# Designing a nanobody against a bacterial MaoC-like domain-containing protein

Target: MSLNASDLKEGTTHSARLVEDLKRTQIVQYAGSSGDYNPIHTDELFATQAAGYPGVFAHGMLTMGMTGKMLTDYVGDGRLTKFGVRFTNQVWPGDDLDSTATFENMEDVDGETLANFEVTTINQDGAVVLKGYAQARVD

Starting nanobody, numbered sequentially: QVQLVESGGGLVRTGGSLRLSCAASGSDFGNSDMKWYRQAPGLQREWIATIITKYTKFYASSVEGRFTGSRENEETVYLYLNNLEPEDTAVYYCEVYIEATRKSYWGQGTQVTVSS

This is the structural model for those sequences.
């Protein structure tokens, strides 16, 4: 199912719970699939003793990937034309993440209607961990 | 200098409603996230809501469906508390992080007391 322009108006939002109680094994799985074995994500002793963090934390790209899944579930596969983010806080094992896409405006480009969204992902403490934008082709 | 002032707290019976407000001054708040927290005696401070824009809002599961935040301008946010229960008794705080100073600023809090 694809998203229709007629379903989008000022104030339209779409939200989803991305993960509950993020597991260290999910971070390890992402390290394997991405090839990003930076020890701040994978080695508790390095993260705490050498890097000075309270522990290992998720790759920013894991959080972006989960947020991106929410977006593609919403707009339809193959419809997302832009997706850009800034990572604004670390995501830790045990975190719950929620994300919201908020419709901003539309534009017509080469006969296609493109919807623009603000994207925000927060943790269980209300801290924003990811902020950005998305653009999608709509019908 | 950045200042936040909460108001609107009070004593209310179970099932009642209140509107809290937070007035911010001393900076540009246009891109800031304004948040509500509460703290009951002897407990840790609890996040309640993050109000980013008129439309982009997040709520803690403990209050979702009962509390509604609003932000009509950059300097003022509201928190509408509905169907209040005794466990909602707490001091309610607003908070903002200002990127230019890299600091969080907090109000003094407003007391909400829910009687049975």

All structures and binding effects here are computed predictions, not measurements.

## CDR1 and CDR2

Problem: With the starting nanobody as the reference, what does N31→G/Y55→Q do?

Solution: Predicted affinity falls sharply, and the variant cannot be placed reliably. In the reference, CDR1's N31 only grazes target K131, while CDR2's Y55 hydrogen-bonds to target E10 and lies against E10 and G11. Losing the ring is the likelier cause, though the substitutions are not separated.

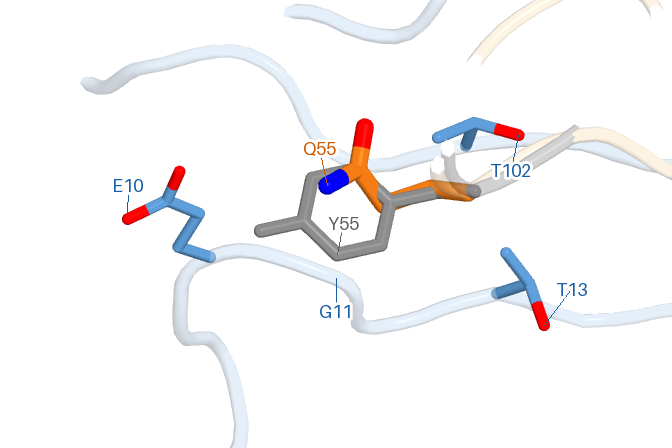
Y55→Q (old side chain gray, new orange) overlaid on the reference pose near target E10 and G11 (blue). Throughout, dashed lines are the polar contacts of just the one model drawn; the description keeps to bonds found in a majority of the models.

Problem: How does Y55→G/T56→N fare in CDR2?

Solution: It brings a large predicted loss, with no dependable pose. Glycine removes the binder's ring entirely, and asparagine replaces a hydroxyl that bonded to target T102. Either could be responsible.

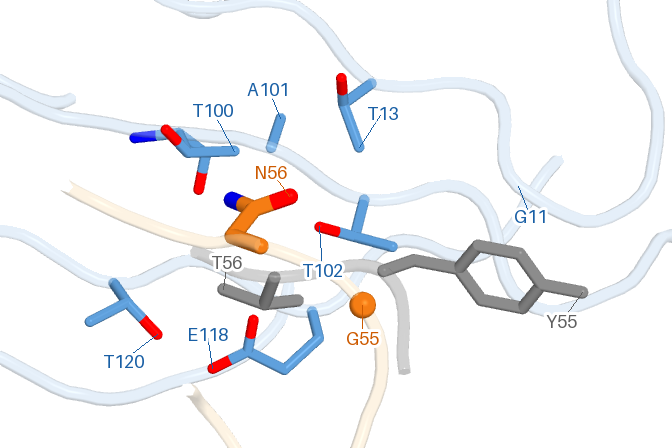
Y55→G/T56→N overlaid on the reference pose near target G11 and T102.

Problem: What follows from T50→H/F58→L, at the two ends of CDR2?

Solution: Predicted affinity drops steeply and the binding mode becomes uncertain. Binder T50 hydrogen-bonded to the target's G126 backbone, and F58 covered target strand residues D98, S99, T100, T120 and I122. Histidine may crowd the first site, and leucine may underfill the second.

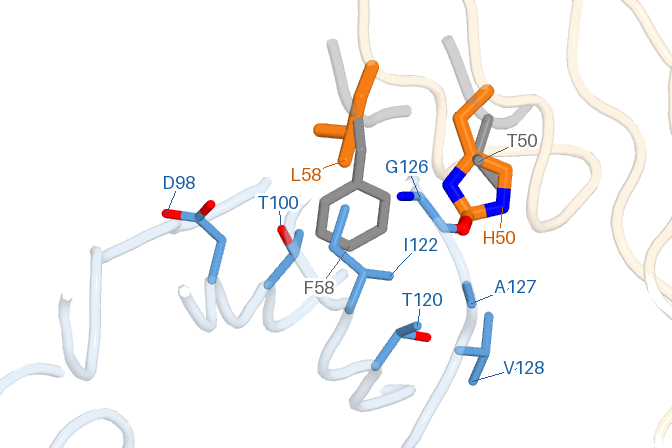
T50→H/F58→L beside target T100, I122 and G126.

Problem: What about I52→R/Y55→I, also in CDR2?

Solution: The predicted loss is large, and no convincing complex forms. Binder I52 rested against target T120; arginine brings a long, charged chain there, just as position 55 loses its ring.

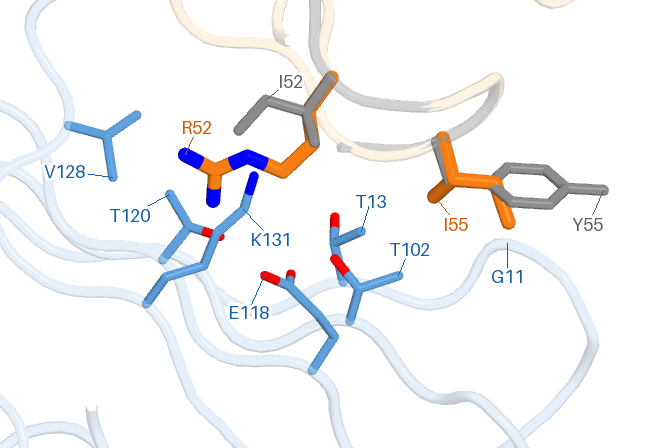
I52→R/Y55→I overlaid on the reference pose near target G11, T120 and K131.

Problem: What does Y55→I do alone?

Solution: Predicted affinity falls heavily, again without a trustworthy pose. Isoleucine offers neither a flat face for target G11 nor a hydrogen bond for E10, so hydrophobicity alone seems insufficient. This substitution could account for the previous result, leaving the binder's R52 unjudged.

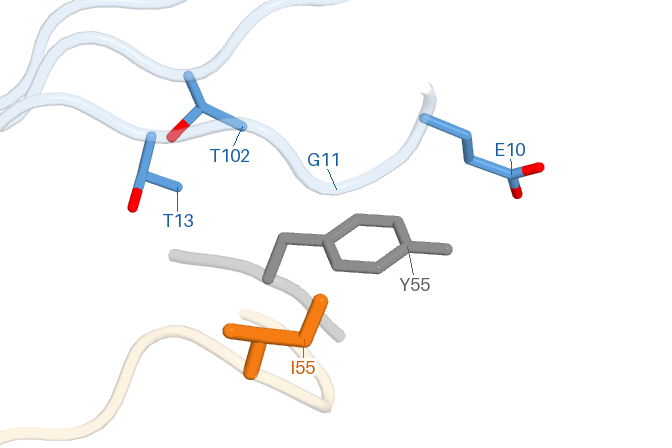
Y55→I beside target E10 and G11.

Problem: How does I52→V, one carbon smaller, compare?

Solution: It gives a predicted gain and becomes the reference. Where isoleucine pressed against target T120, valine only brushes E118, T120 and K131. Lighter contact does not itself explain the gain, though a smaller residue may let CDR2 settle more comfortably.

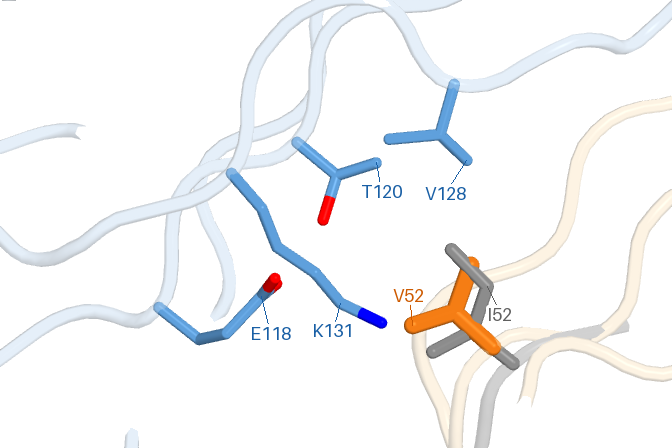
I52→V among target E118, T120 and K131.

Problem: What happens with F58→V?

Solution: A large predicted loss follows, with no reliable placement. Valine probably cannot span the surface that phenylalanine covered around target T100, T120 and I122. As a lone substitution, it shows that binder position 58 matters in its own right.

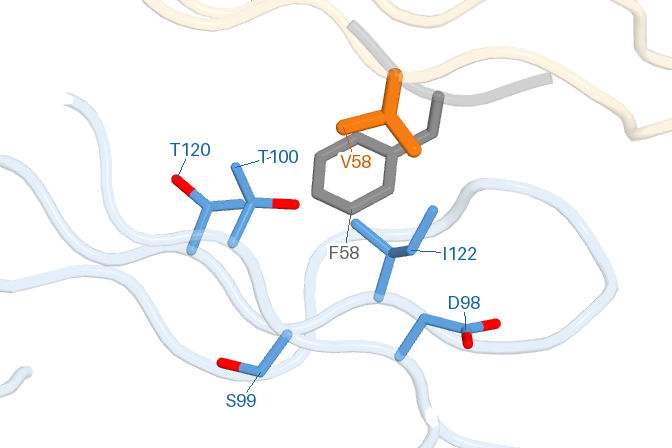
F58→V facing target T100, T120 and I122.

Problem: What is the effect of Y55→A/T56→I?

Solution: Predicted affinity is far lower, and the pose is unresolved. Binder T56 hydrogen-bonds to both target T102 and E118 in the current reference, which isoleucine's side chain cannot do. Alanine also strips the ring from the target's E10–G11 loop, so the cost cannot be apportioned.

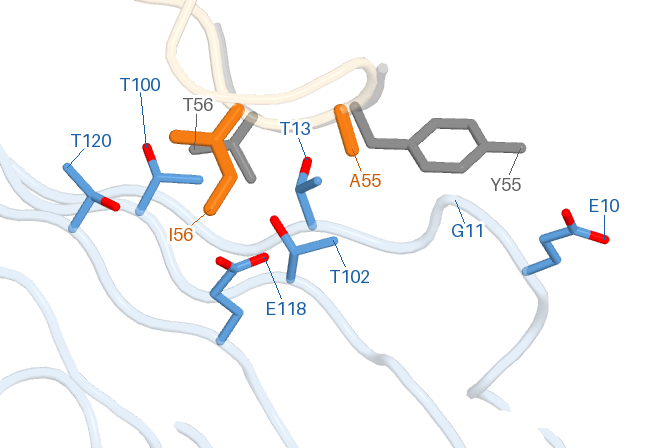
Y55→A/T56→I near target E10, T102 and E118.

## Binder positions 31 and 53–58

Problem: What does N31→D/T53→S do across CDR1 and CDR2?

Solution: Predicted affinity rises, and both substitutions enter the reference. Binder T53 had no stable contact, whereas S53 hydrogen-bonds to target E118, and neighbouring binder K54 gains a salt bridge with target E10. Binder D31, like the asparagine before it, only skims target K131. The contacts point toward serine, but neither substitution is tested alone.

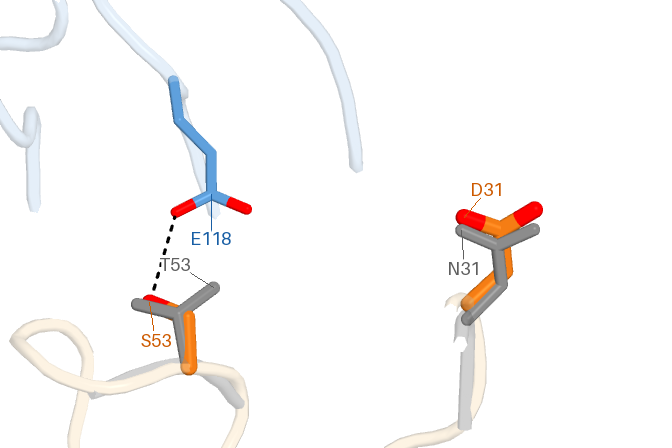
N31→D/T53→S, with target E118.

Problem: How do two histidines, Y55→H/T56→H, perform?

Solution: They produce a large predicted loss and no credible pose. Histidine is aromatic and can hydrogen-bond, but it may be too short to replace tyrosine at target E10, or too bulky to replace threonine beside target T102 and E118.

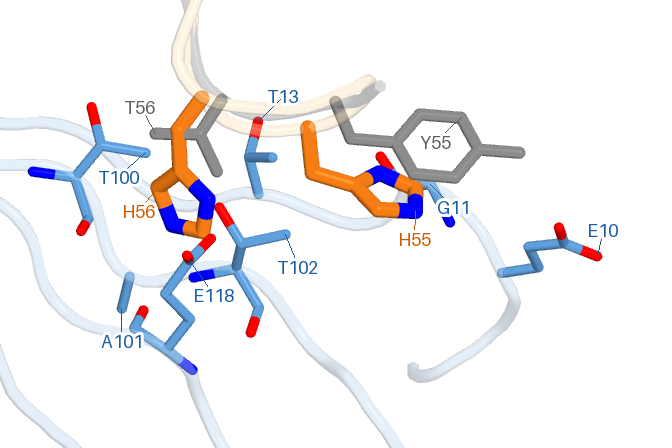
Y55→H/T56→H overlaid on the reference pose near target E10, T102 and E118.

Problem: What comes of S53→D?

Solution: Predicted affinity falls. Binder position 53 loses its hydrogen bond to target E118, as does T56, and framework W47 loses contact with target Q124. Aspartate cannot donate serine's hydrogen bond, and its negative charge probably repels the glutamate.

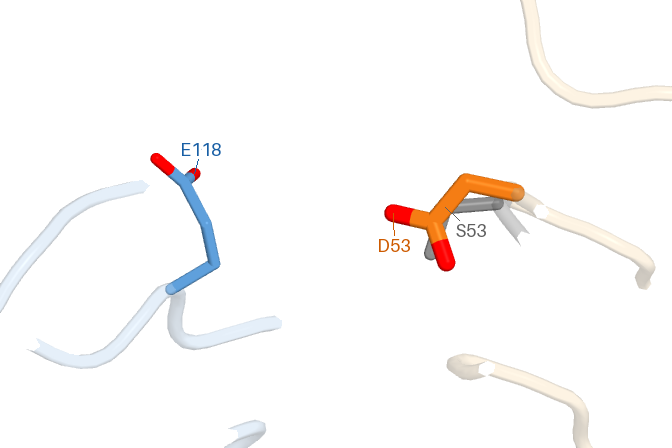
S53→D near target E118.

Problem: How does the variant Y55→K/F58→H compare?

Solution: It shows a large predicted loss. Binder K55 trades the target's E10–G11 loop for a salt bridge and backbone hydrogen bond with E104, and binder K54 loses its bridge to E10. The binder's H58 still touches target T100 and I122, but leaves D98 and hydrogen-bonds to T120 instead of packing there. These new polar contacts apparently do not compensate for the original rings.

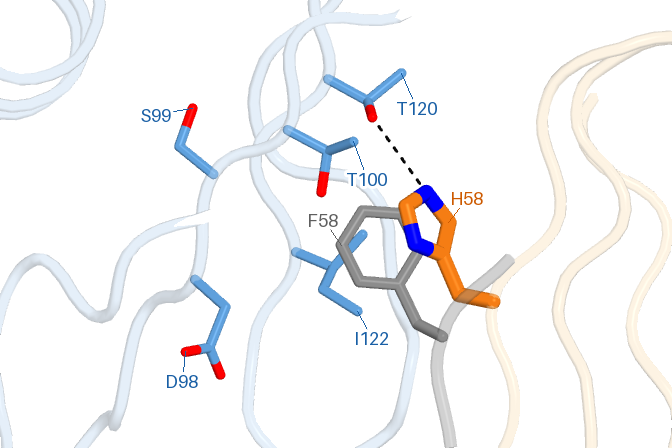
F58→H facing target T100, T120 and I122.

Problem: What about the conservative pair T56→S/F58→Y?

Solution: Predicted affinity falls a long way. Binder S56 keeps both hydrogen bonds to target T102 and E118, and Y58 adds one to T100. However, the ring leaves target D98, and binder W47 loses its packing against I122 and Q124. The added hydroxyl may disturb the fit, or threonine's methyl may be missed; the contacts do not fully explain so large a drop.

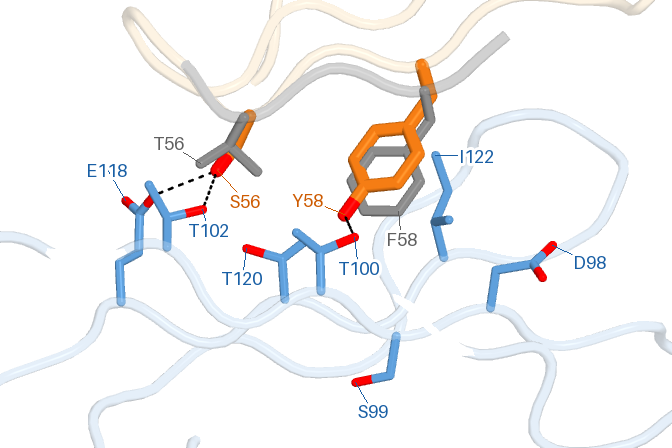
T56→S/F58→Y near target T100, T102, E118 and I122.

Problem: What results from S53→G/F58→R?

Solution: The predicted loss is severe, with no settled binding mode. Glycine removes the binder hydroxyl that reached target E118, while arginine puts a flexible, charged chain where a ring lay over target T120 and I122. Both plausibly contribute.

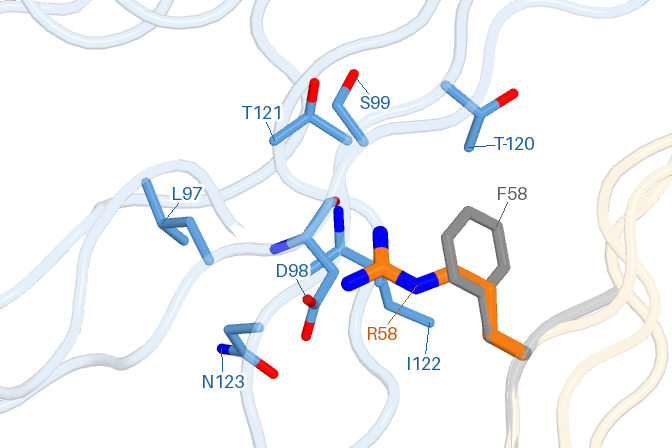
F58→R overlaid on the reference pose near target D98, T120 and I122.

## CDR3

Problem: What does I98→L do in the binder's CDR3?

Solution: Predicted affinity is essentially unchanged, and the reference keeps isoleucine. Neither side chain makes lasting contact with the target, which probably explains why swapping these isomers matters little.

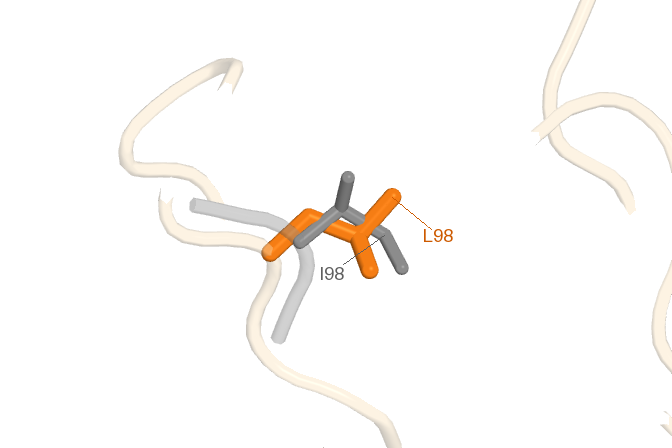
I98→L, with no target residue close enough to draw.

Problem: And E99→V/A100→D, further along the same loop?

Solution: The pair yields a predicted gain and is carried forward. Neither original residue made steady contact; binder V99 now grazes target R86, T88 and K131, and D100 grazes R86. Elsewhere, binder D31 forms salt bridges with target R86 and K131, and D33 packs against V128, although W47 loses Q124. Moving the negative charge along CDR3 may help CDR1 meet this basic patch, but neither substitution can be credited separately.

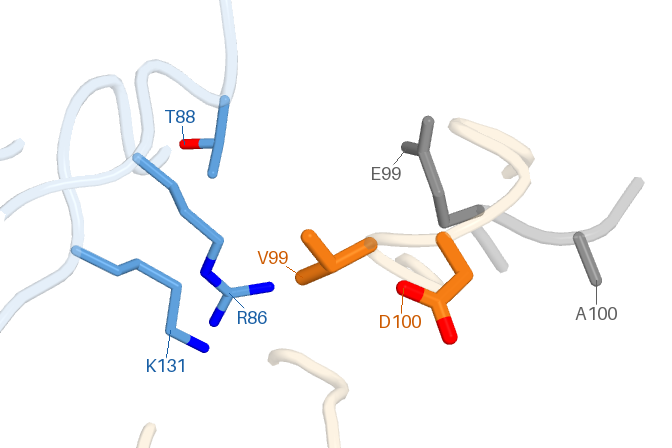
E99→V/A100→D near target R86, T88 and K131, with the old binder overlaid on the new pose.

## The whole interface

The best design carries N31→D/I52→V/T53→S/E99→V/A100→D. Its interface is confidently modelled, and its predicted affinity is far above that of the starting nanobody.

Final sequence: QVQLVESGGGLVRTGGSLRLSCAASGSDFGDSDMKWYRQAPGLQREWIATIVSKYTKFYASSVEGRFTGSRENEETVYLYLNNLEPEDTAVYYCEVYIVDTRKSYWGQGTQVTVSS

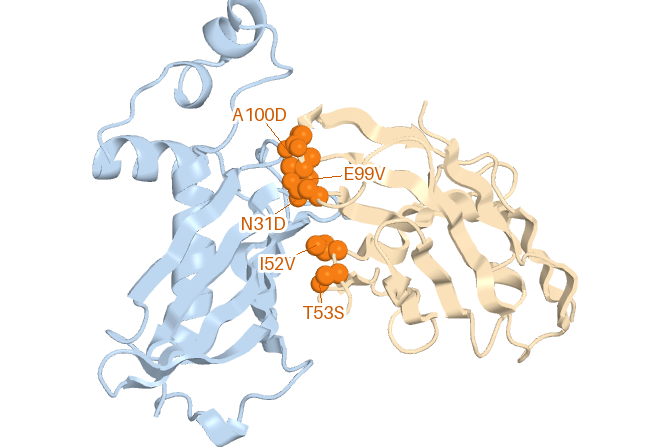
The final complex, with the target pale blue, the binder pale orange and side chains that differ from the start as orange spheres.

The predictions favor two aromatic anchors in CDR2: Y55 against the target's E10–G11 loop, and F58 across strand residues T100, T120 and I122. Every variant replacing either suffers a large predicted loss, though only Y55→I and F58→V are tested alone.

Around those rings, they favor a compact valine at binder position 52 and small hydroxyl side chains: T50 for the target's G126 backbone, S53 for E118, and T56 for T102 and E118. Binder K54 pairs with target E10, and W47 covers target I122, D125 and G126.

At the target's basic patch, the favored design places aspartates: D31 bridges R86 and K131, and D33 bridges K131. In CDR3, V99 and D100 are favored as a pair, while Y97 and R102 hydrogen-bond to the backbone of target T88 and F87, respectively. Of these CDR3 and framework partners, W47, Y97 and R102 are never varied, so their importance is inferred from contacts.

The predictions argue against small aliphatic replacements for the two rings, an acid at binder position 53 beside target E118, and giving up established packing for an extra polar contact.